An arginine at the end of a helix, flanked by a glutamine and a glycine, sits at the centre of our site on the small subunit of acetolactate synthase from Gammaproteobacteria. The binder is an antibody Fv. Every structure and outcome here is computed, and none has been tested by experiment.

The target: MRRILSVLLENESGALSRVIGLFSQRGYNIESLTVAPTDDPTLSRMTIQTVGDEKVLEQIEKQLHKLVDVLRVSELGQGAHVRGKSCW

The starting design: VH: QVQLQQSGAELARPGASVKLSCKASGYDTDDDSIQWLKQRPGQGLEWIGAINLDIGNTKFTQKFKDKATLTADKSSTTAYMQLSSLASEDSAVYYCARDDYDPDFRDYWGQGTTLTVSS VL: QAVVTQESALTTSPGETVTLTCRSSTGFYAKNQDPNWVQEKPDHLFTGLIGGSRNRYPGVPARFSGSLIGDKAALIITGAQTEDEAIYFCALITINGVVFGGGTKLTVL

The predicted pose of the binder on its target:
Amino acid sequence: MRRILSVLLENESGALSRVIGLFSQRGYNIESLTVAPTDDPTLSRMTIQTVGDEKVLEQIEKQLHKLVDVLRVSELGQGAHVRGKSCW
Amino acid sequence: QVQLQQSGAELARPGASVKLSCKASGYDTDDDSIQWLKQRPGQGLEWIGAINLDIGNTKFTQKFKDKATLTADKSSTTAYMQLSSLASEDSAVYYCARDDYDPDFRDYWGQGTTLTVSS
Amino acid sequence: QAVVTQESALTTSPGETVTLTCRSSTGFYAKNQDPNWVQEKPDHLFTGLIGGSRNRYPGVPARFSGSLIGDKAALIITGAQTEDEAIYFCALITINGVVFGGGTKLTVL
């Protein structure tokens, strides 16, 4: 099943590489990945299309929240819950 | 602390298969993923692929998709790489490694397994 | 698909600052797409040094730093020491895995 994640990132050196490396080492699928600016120039929004079931997606969200640069992860098309260092 | 212990040196003939192992210890089960790398003399370092020991997902560089098969035994925290249809270019040192891509955690490397393919 | 290019060899002296460079054939190092740097010492001793442009892995000496300079990434060793004689790999992190450069052999005389 195709899933779409929206990831709010701080614009720090290496932040994108850390997310990509996390996916590659853990065998998570990336069908597509785009990064767009937000109204806040210190923040970017990454959109990741992936393929996986609910267990895989839960693992992805858990691992993304471990990354220091990640502020929020939500799944598009659901009543997404928000997690991150600044949102709680 | 995390240690990655690899299996011993292998000698094989062309056309055969070999299965290499990488046992992780000192490991938090939430971080059960292992990547594999190849180093030939003078060729530098190549990334082969990775396996998630928790969910079984794998990823490969295109070059290795038909050469390598990755499996794992979660109960023993051991990852395996099988190399098939061996040829002389498969002679190399093979490493398992782990990197969380989290700046608070170091990377860990196995000691390497030397594979020699000779007639 | 990417080709990662590094100097094949560099020579420096103890106490000098040396800069190793890394380029990718398929694009620019974006602001937050910095590569990783890995050190190989004799007897196949591999150690990650830098994750991203400035993030030293735990235990890496402070003399090692990374940066993104123009169209290339750099590993900077400020005050090189004789034990820094090693091969240094640039590792570009991609959605299809990691692409390594050919490595730079650093000699400290």

Numbering is sequential along each chain. Binder residues carry VH or VL, and all others belong to the target. Our arginine is Arg26, initially paired with VH Asp31 and VH Asp100. VH also reaches a second helix bearing Gln59, Lys62 and Lys66, while VL lies around Ser17 and Ile20. Each mutant is made from, and compared with, the best design so far, which we call the template.

## Mutant 1: both chains

VH Ser33 rests against Gln25 and Arg26, VH Asn52 hydrogen-bonds to Arg26 and Gln59, VH Asn57 touches Gly27, and VL Asp34 hydrogen-bonds to Gly14 and Ser17. How would binding shift with VH S33R, N52F and N57D plus VL D34G?

It is predicted to weaken sharply, with no reliable pose. An arginine beside Arg26 may be repelled, but we cannot separate the edits.

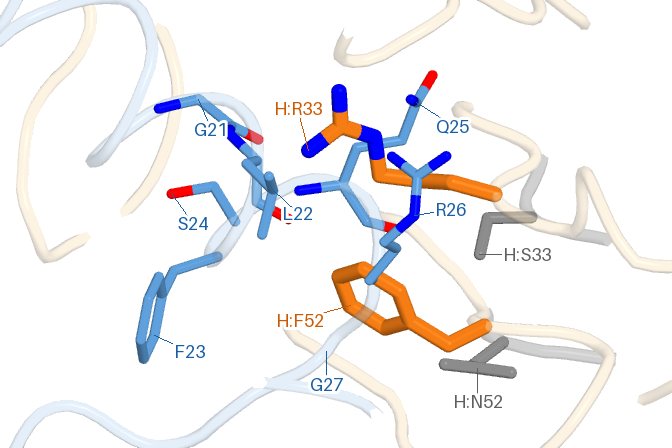
VH N52F and S33R are laid onto the template's pose near Gln25 and Arg26, with old side chains gray, new ones orange and target residues blue. Dashes in these pictures mark polar contacts in a single prediction; the discussion ignores those that don't recur across predictions.

## Mutant 2: VL position 34

Besides its hydrogen bonds, VL Asp34 lies against Ser13 and Gly14. Does VL D34F retain less affinity than the template?

No, it is predicted to hold more, and it becomes the template. The pose shifts and the ring settles on Ser17 and Ile20, while VH Lys59 gains hydrogen bonds to the backbone of Phe23 and Arg26. Covering the hydrophobic Ile20 plausibly repays the lost polar contacts.

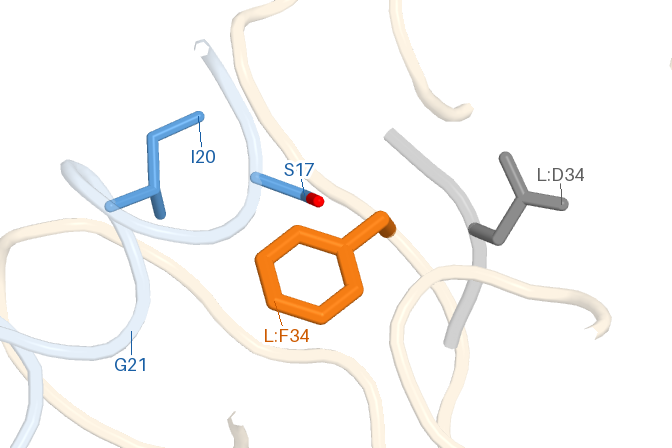
VL D34F is shown by Ser17 and Ile20, with the old binder laid onto the new pose.

## Mutant 3: three loops

VH Thr58 grazes Gly27, VH Lys59 bonds to the target's backbone, VH Asp100 engages Gln25 and Arg26, and VL Ile95 meets Ile30 and Leu33. After VH T58H, K59Y and D100Q with VL I95F, does binding go down?

Yes, predicted binding falls steeply, and no dependable pose emerges. Lost charges or crowding by the new rings could be responsible.

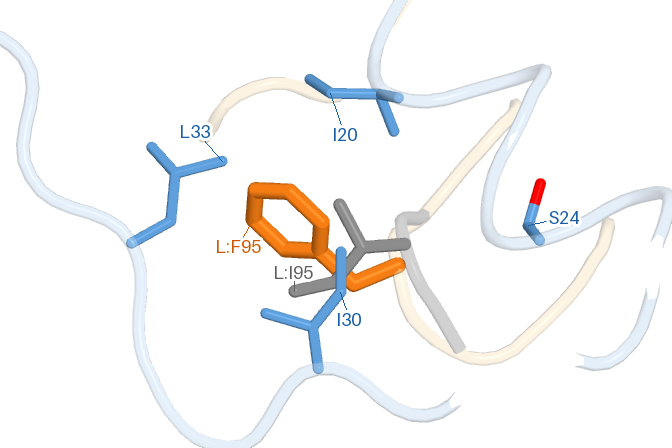
VL I95F is shown among Ile20, Ser24, Ile30 and Leu33.

## Mutant 4: around Ser24 and Gln25

VH Ala50 touches Gln25, VH Asp100 pairs with Arg26, VL Asn32 bonds to the Leu33 backbone, and the VL Gly97 backbone bonds to Ser24. Briefly, what do VH A50S and D100L with VL N32G and G97A do to binding?

They greatly impair it in the model. VH Ser50 still meets Gln25, but the other new residues only brush the target. Losing a salt bridge and hydrogen bonds together is the likely cost.

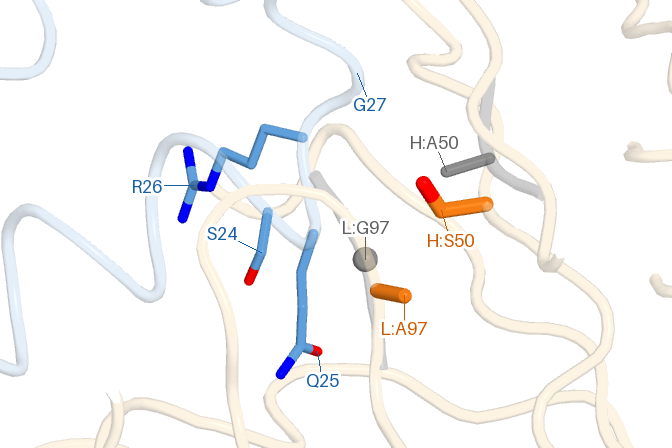
VH A50S and VL G97A appear beside Ser24 and Gln25.

## Mutant 5: leucine for phenylalanine

VL Phe34 covers Ser17 and Ile20. How would binding shift if the binder took on VL F34L?

It is expected to weaken greatly. Leucine keeps Ser17 but loses Ile20, and VH Lys59 lets go of Phe23 and Arg26. Being hydrophobic seems insufficient here without the ring's reach and flat face.

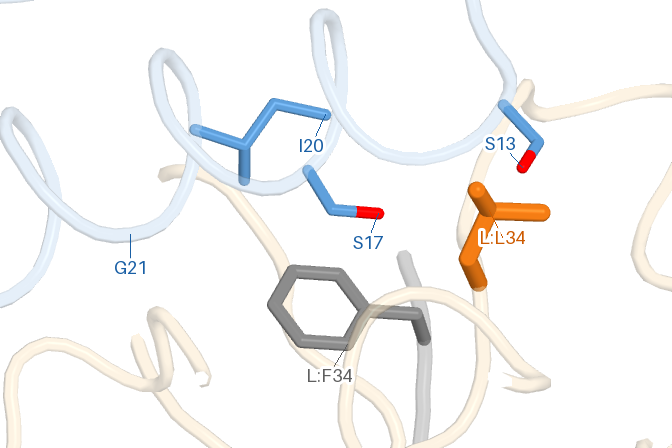
VL F34L appears with Ser13, Ser17 and Ile20.

## Mutant 6: near Gln25 and Gln59

VH Asp54, VH Thr58 and VL Val98 skim Gln59, Gly27 and Ser24 respectively, and the VH Asp99 backbone bonds to Gln25. Does a mutant with VH D54R, T58N and D99A plus VL V98F retain less affinity?

Yes, it is predicted to retain less. VH Ala99 and VL Phe98 press on Gln25, but VH Lys59 again loses Phe23 and Arg26. A more positive binder may also suit this basic site poorly.

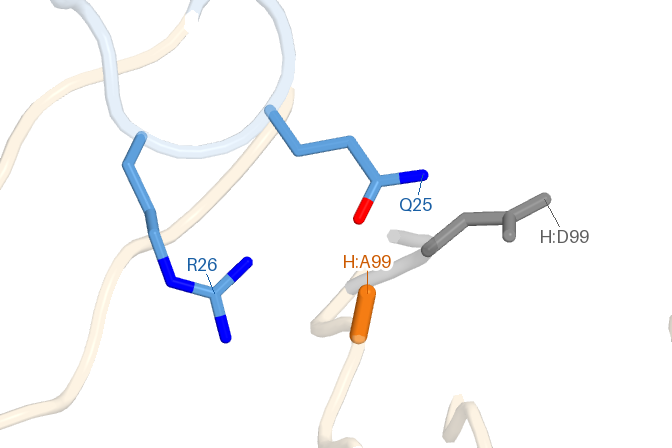
VH D99A is drawn next to Gln25 and Arg26.

## Mutant 7: VH position 52

VH Asn52 hydrogen-bonds to Gln59. After VH N52D, does binding go down?

No, predicted binding goes up instead, and the edit joins the template. Aspartate keeps the Gln59 bond and forms a salt bridge with Arg26, although VH Asp100 gives up its own. With nearly the same shape as asparagine, it probably gains by placing a charge where the arginine can use it.

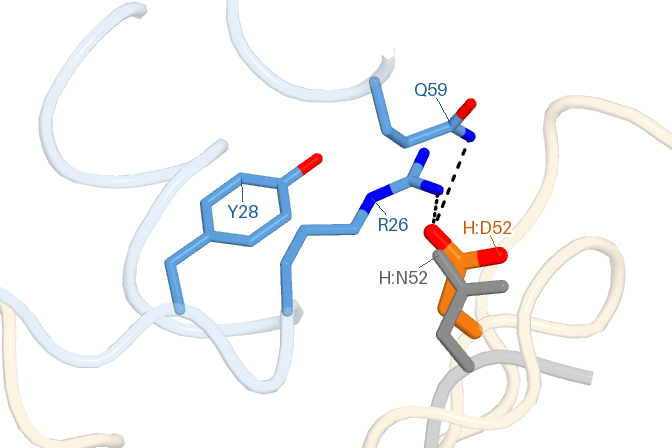
VH N52D is shown with Arg26, Tyr28 and Gln59.

## Mutant 8: across the VH loops

VH Asp32 and VH Thr58 graze Arg26 and Gly27, while VH Asp52 and VH Asp104 pair with Arg26 and Arg18. What do VH D32I, D52R, T58S and D104Y mean for binding?

They are predicted to impair it severely, leaving no trustworthy pose. Removing acids and setting an arginine against Arg26 suggests repulsion, though no edit is isolated.

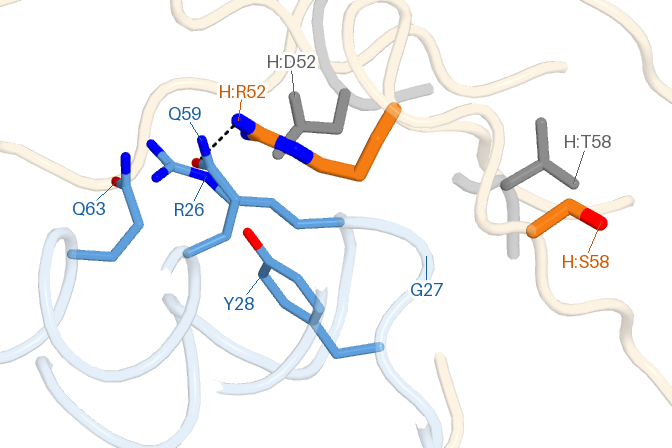
VH D52R and T58S are drawn near Arg26, Gly27 and Gln59.

## Mutant 9: CDR-H1 and CDR-L1

VH Asp30 skims Gln59, VH Asp31 pairs with Lys62 and Lys66, VH Ser33 bonds to the Gln25 backbone, and VL Phe34 covers Leu16, Ser17 and Ile20. How would binding shift with VH D30P, D31Y and S33T plus VL F34D?

It would likely weaken drastically, and the model finds no convincing pose. The lysines lose their partner and an earlier favorable edit is reversed, so both may contribute.

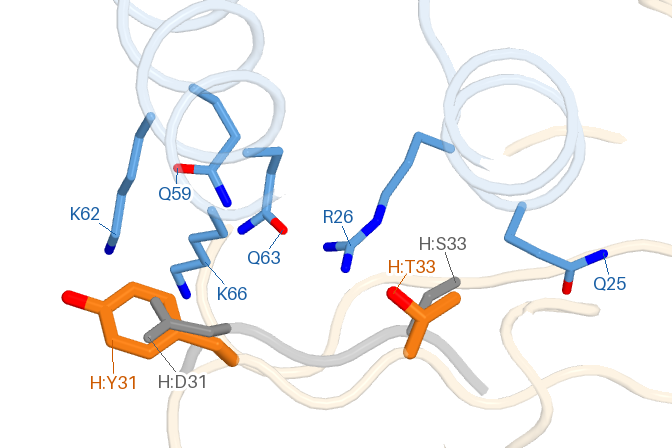
VH D31Y and S33T are laid onto the template's pose near Arg26, Lys62 and Lys66.

## Mutant 10: rearranged charges

VH Asp54 grazes Gln59 and Lys62, VH Asp102 leans on Arg18, and VL Asn32 and VL Phe34 both meet Ile20. Do VH D54S and D102K with VL N32D and F34L leave less affinity?

Yes, computed affinity is lower. In a shifted pose, VL Asp32 bonds to Gly14 and Ser17, but VH Lys102 leaves Arg18 and VL Leu34 hardly reaches Ser17. That leucine, unfavorable alone, is a reasonable suspect.

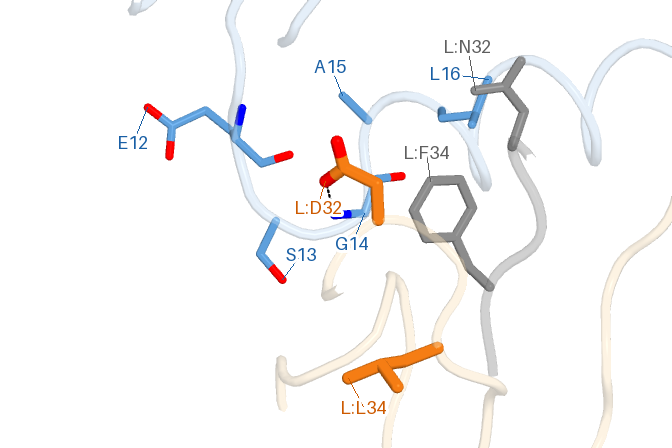
VL N32D and F34L appear near Ser13, Gly14 and Leu16, with the old binder laid onto the new pose.

## Mutant 11: VH position 58

VH Thr58 only brushes Gly27. After VH T58A, does binding drop?

No, it stays about level in the prediction, and we keep the template. Alanine brushes Gly27 too, so the threonine hydroxyl apparently adds little.

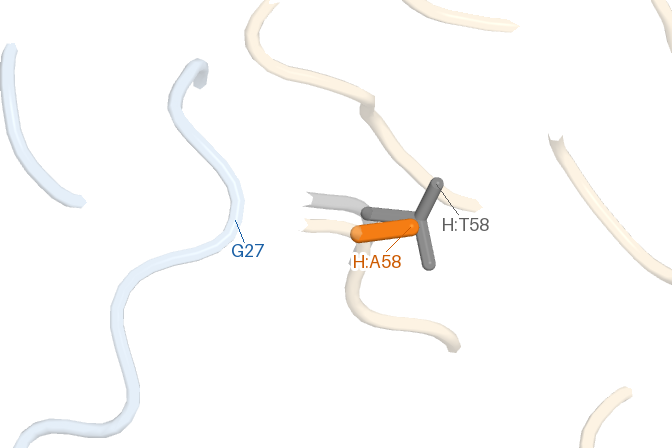
VH T58A is shown beside Gly27.

## Mutant 12: VH position 30

VH Asp30 makes glancing contact with Gln59. Briefly, VH D30E and binding?

Little effect is predicted, and the edit is not kept. Glutamate finds no stable partner, but there was probably little to lose.

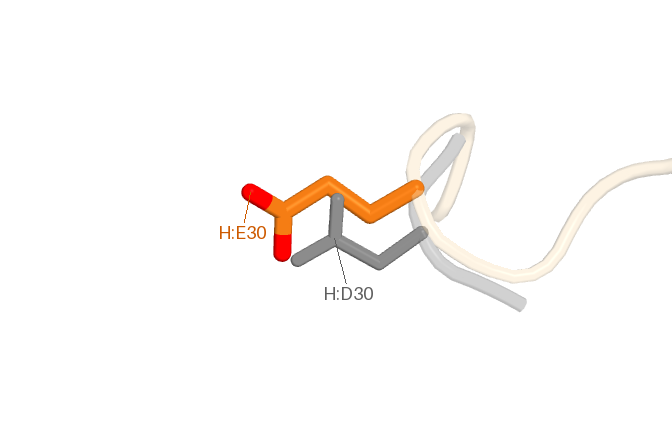
VH D30E is shown with no target residue close enough to draw.

## Mutant 13: the interface rim

VH Asp32 and VH Thr58 skim Arg26 and Gly27, VL Ala30 has no lasting contact, and VL Asn32 rests on Ile20. Do VH D32Y and T58A with VL A30S and N32G leave less affinity?

Yes, far less is predicted. VL Gly32 mostly releases Ile20, and glycine may loosen its loop, but the modest contact changes do not explain so large a fall.

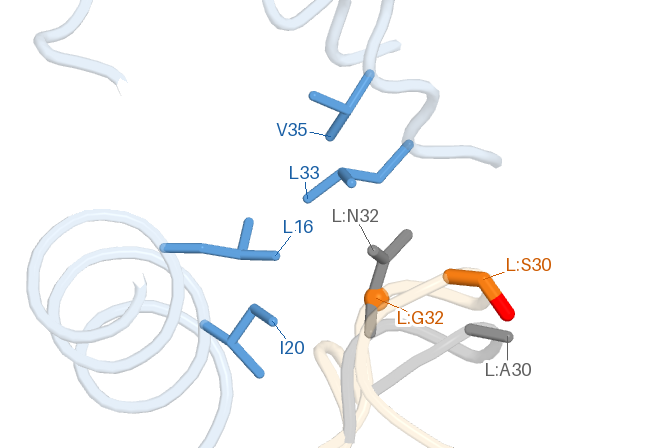
VL N32G and A30S are drawn with Leu16, Ile20 and Leu33.

## Mutant 14: around Arg26

VH Asp32 and VH Asp100 now only graze Arg26, while VH Ser33 and VH Asn57 bond to the backbone of Gln25 and Gly27. After VH D32H, S33G, N57Q and D100V, does binding go down?

No, it is predicted to rise, and all four edits enter the template. VH Gln57 reaches Tyr28 and Val56, the VH Val100 backbone bonds to Gln25, and the backbones of VH Asp30 and VH Asp52 gain bonds to Arg26. Shedding poorly paired acids may ease burial of these loops, but the credit belongs to the set.

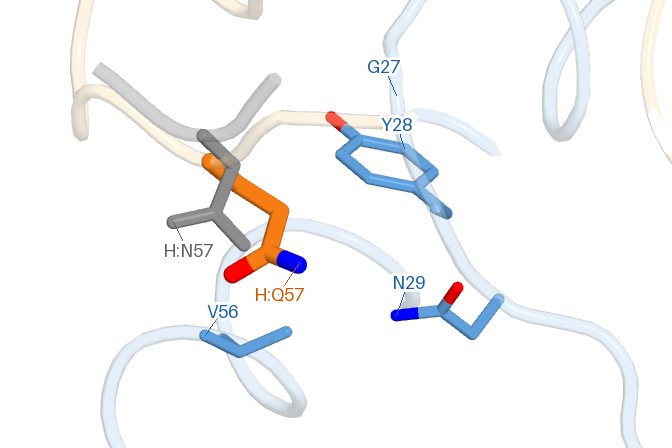
VH N57Q appears with Gly27, Tyr28 and Val56.

## Mutant 15: VH position 101

VH Tyr101 lies across Gly21, Leu22, Gln25, Arg26 and Leu67. What does VH Y101L do to binding?

It impairs modelled binding. Leucine keeps most of these neighbors but loses Gln25, and the VH Asp52 salt bridge and VH Val100 hydrogen bond disappear. The broad ring may brace the surrounding polar contacts.

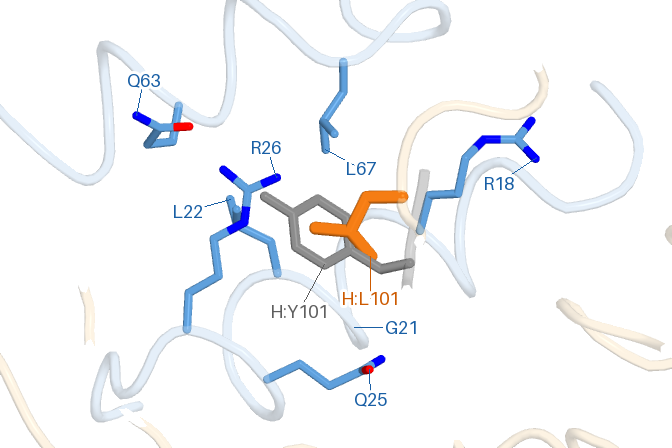
VH Y101L is shown among Leu22, Gln25, Arg26 and Leu67.

## Mutant 16: VH position 51

VH Ile51 scarcely meets Arg26. How would binding shift with VH I51L?

It is not expected to shift appreciably, so the template stands. Leucine makes the same faint contact, as we might expect of a similar side chain.

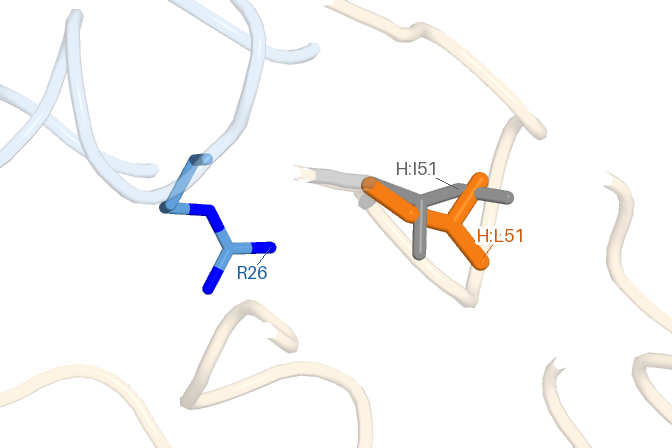
VH I51L is drawn beside Arg26.

## Mutant 17: VH position 31

VH Asp31 pairs with Lys66 and bonds through its backbone to Arg26. Does VH D31E retain less affinity?

No, predicted affinity is about the same, and the template is unchanged. Glutamate preserves both interactions, suggesting that the flexible lysine accommodates either length of acid.

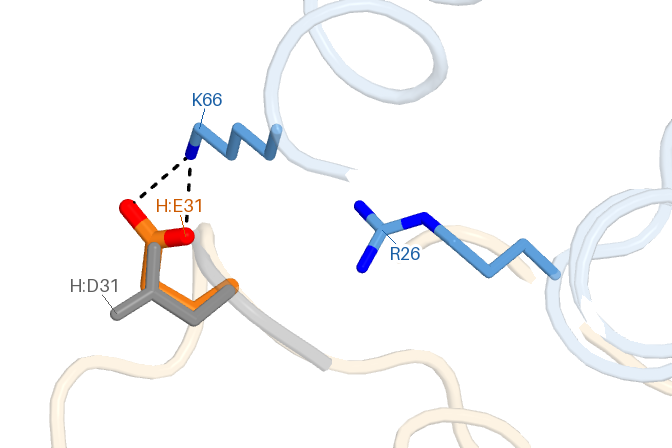
VH D31E appears with Arg26 and Lys66.

## What does this target want?

The best design is mutant 14, predicted to bind far better than the start. It carries VL D34F and VH D32H, S33G, N52D, N57Q and D100V.

Its sequence: VH: QVQLQQSGAELARPGASVKLSCKASGYDTDDHGIQWLKQRPGQGLEWIGAIDLDIGQTKFTQKFKDKATLTADKSSTTAYMQLSSLASEDSAVYYCARDVYDPDFRDYWGQGTTLTVSS VL: QAVVTQESALTTSPGETVTLTCRSSTGFYAKNQFPNWVQEKPDHLFTGLIGGSRNRYPGVPARFSGSLIGDKAALIITGAQTEDEAIYFCALITINGVVFGGGTKLTVL

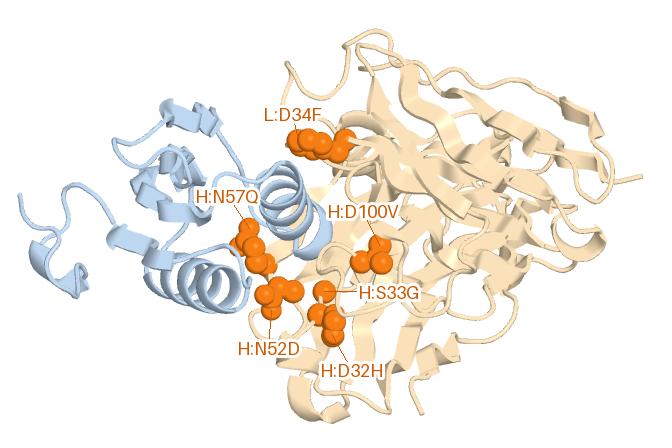
The final complex shows the target in pale blue and the binder in pale orange, with changed side chains as orange spheres.

The predictions favor acids placed where they have partners: aspartate at VH 52 for Arg26 and Gln59, and either acid at VH 31 for Lys66. Total negative charge seems less important, since the best design sheds acids at VH 32 and VH 100.

They also favor aromatic rings along the helix leading to Arg26, with phenylalanine at VL 34 by Leu16 and Ser17, and tyrosine at VH 101 over Gly21, Leu22 and Gln25. Around these, VH Lys59 bonds to the Tyr28 backbone, VH Ile55 and VH Gln57 cover Val56, and VL Ile93 and VL Ile95 cover Ile20. Modest edits at VH 30, 51 and 58 make little difference.

The predictions argue against leucine in place of either ring. Less certainly, because those edits come in groups, they also discourage arginine beside Arg26, glycine at VL 32, and removing acids that are engaged in salt bridges.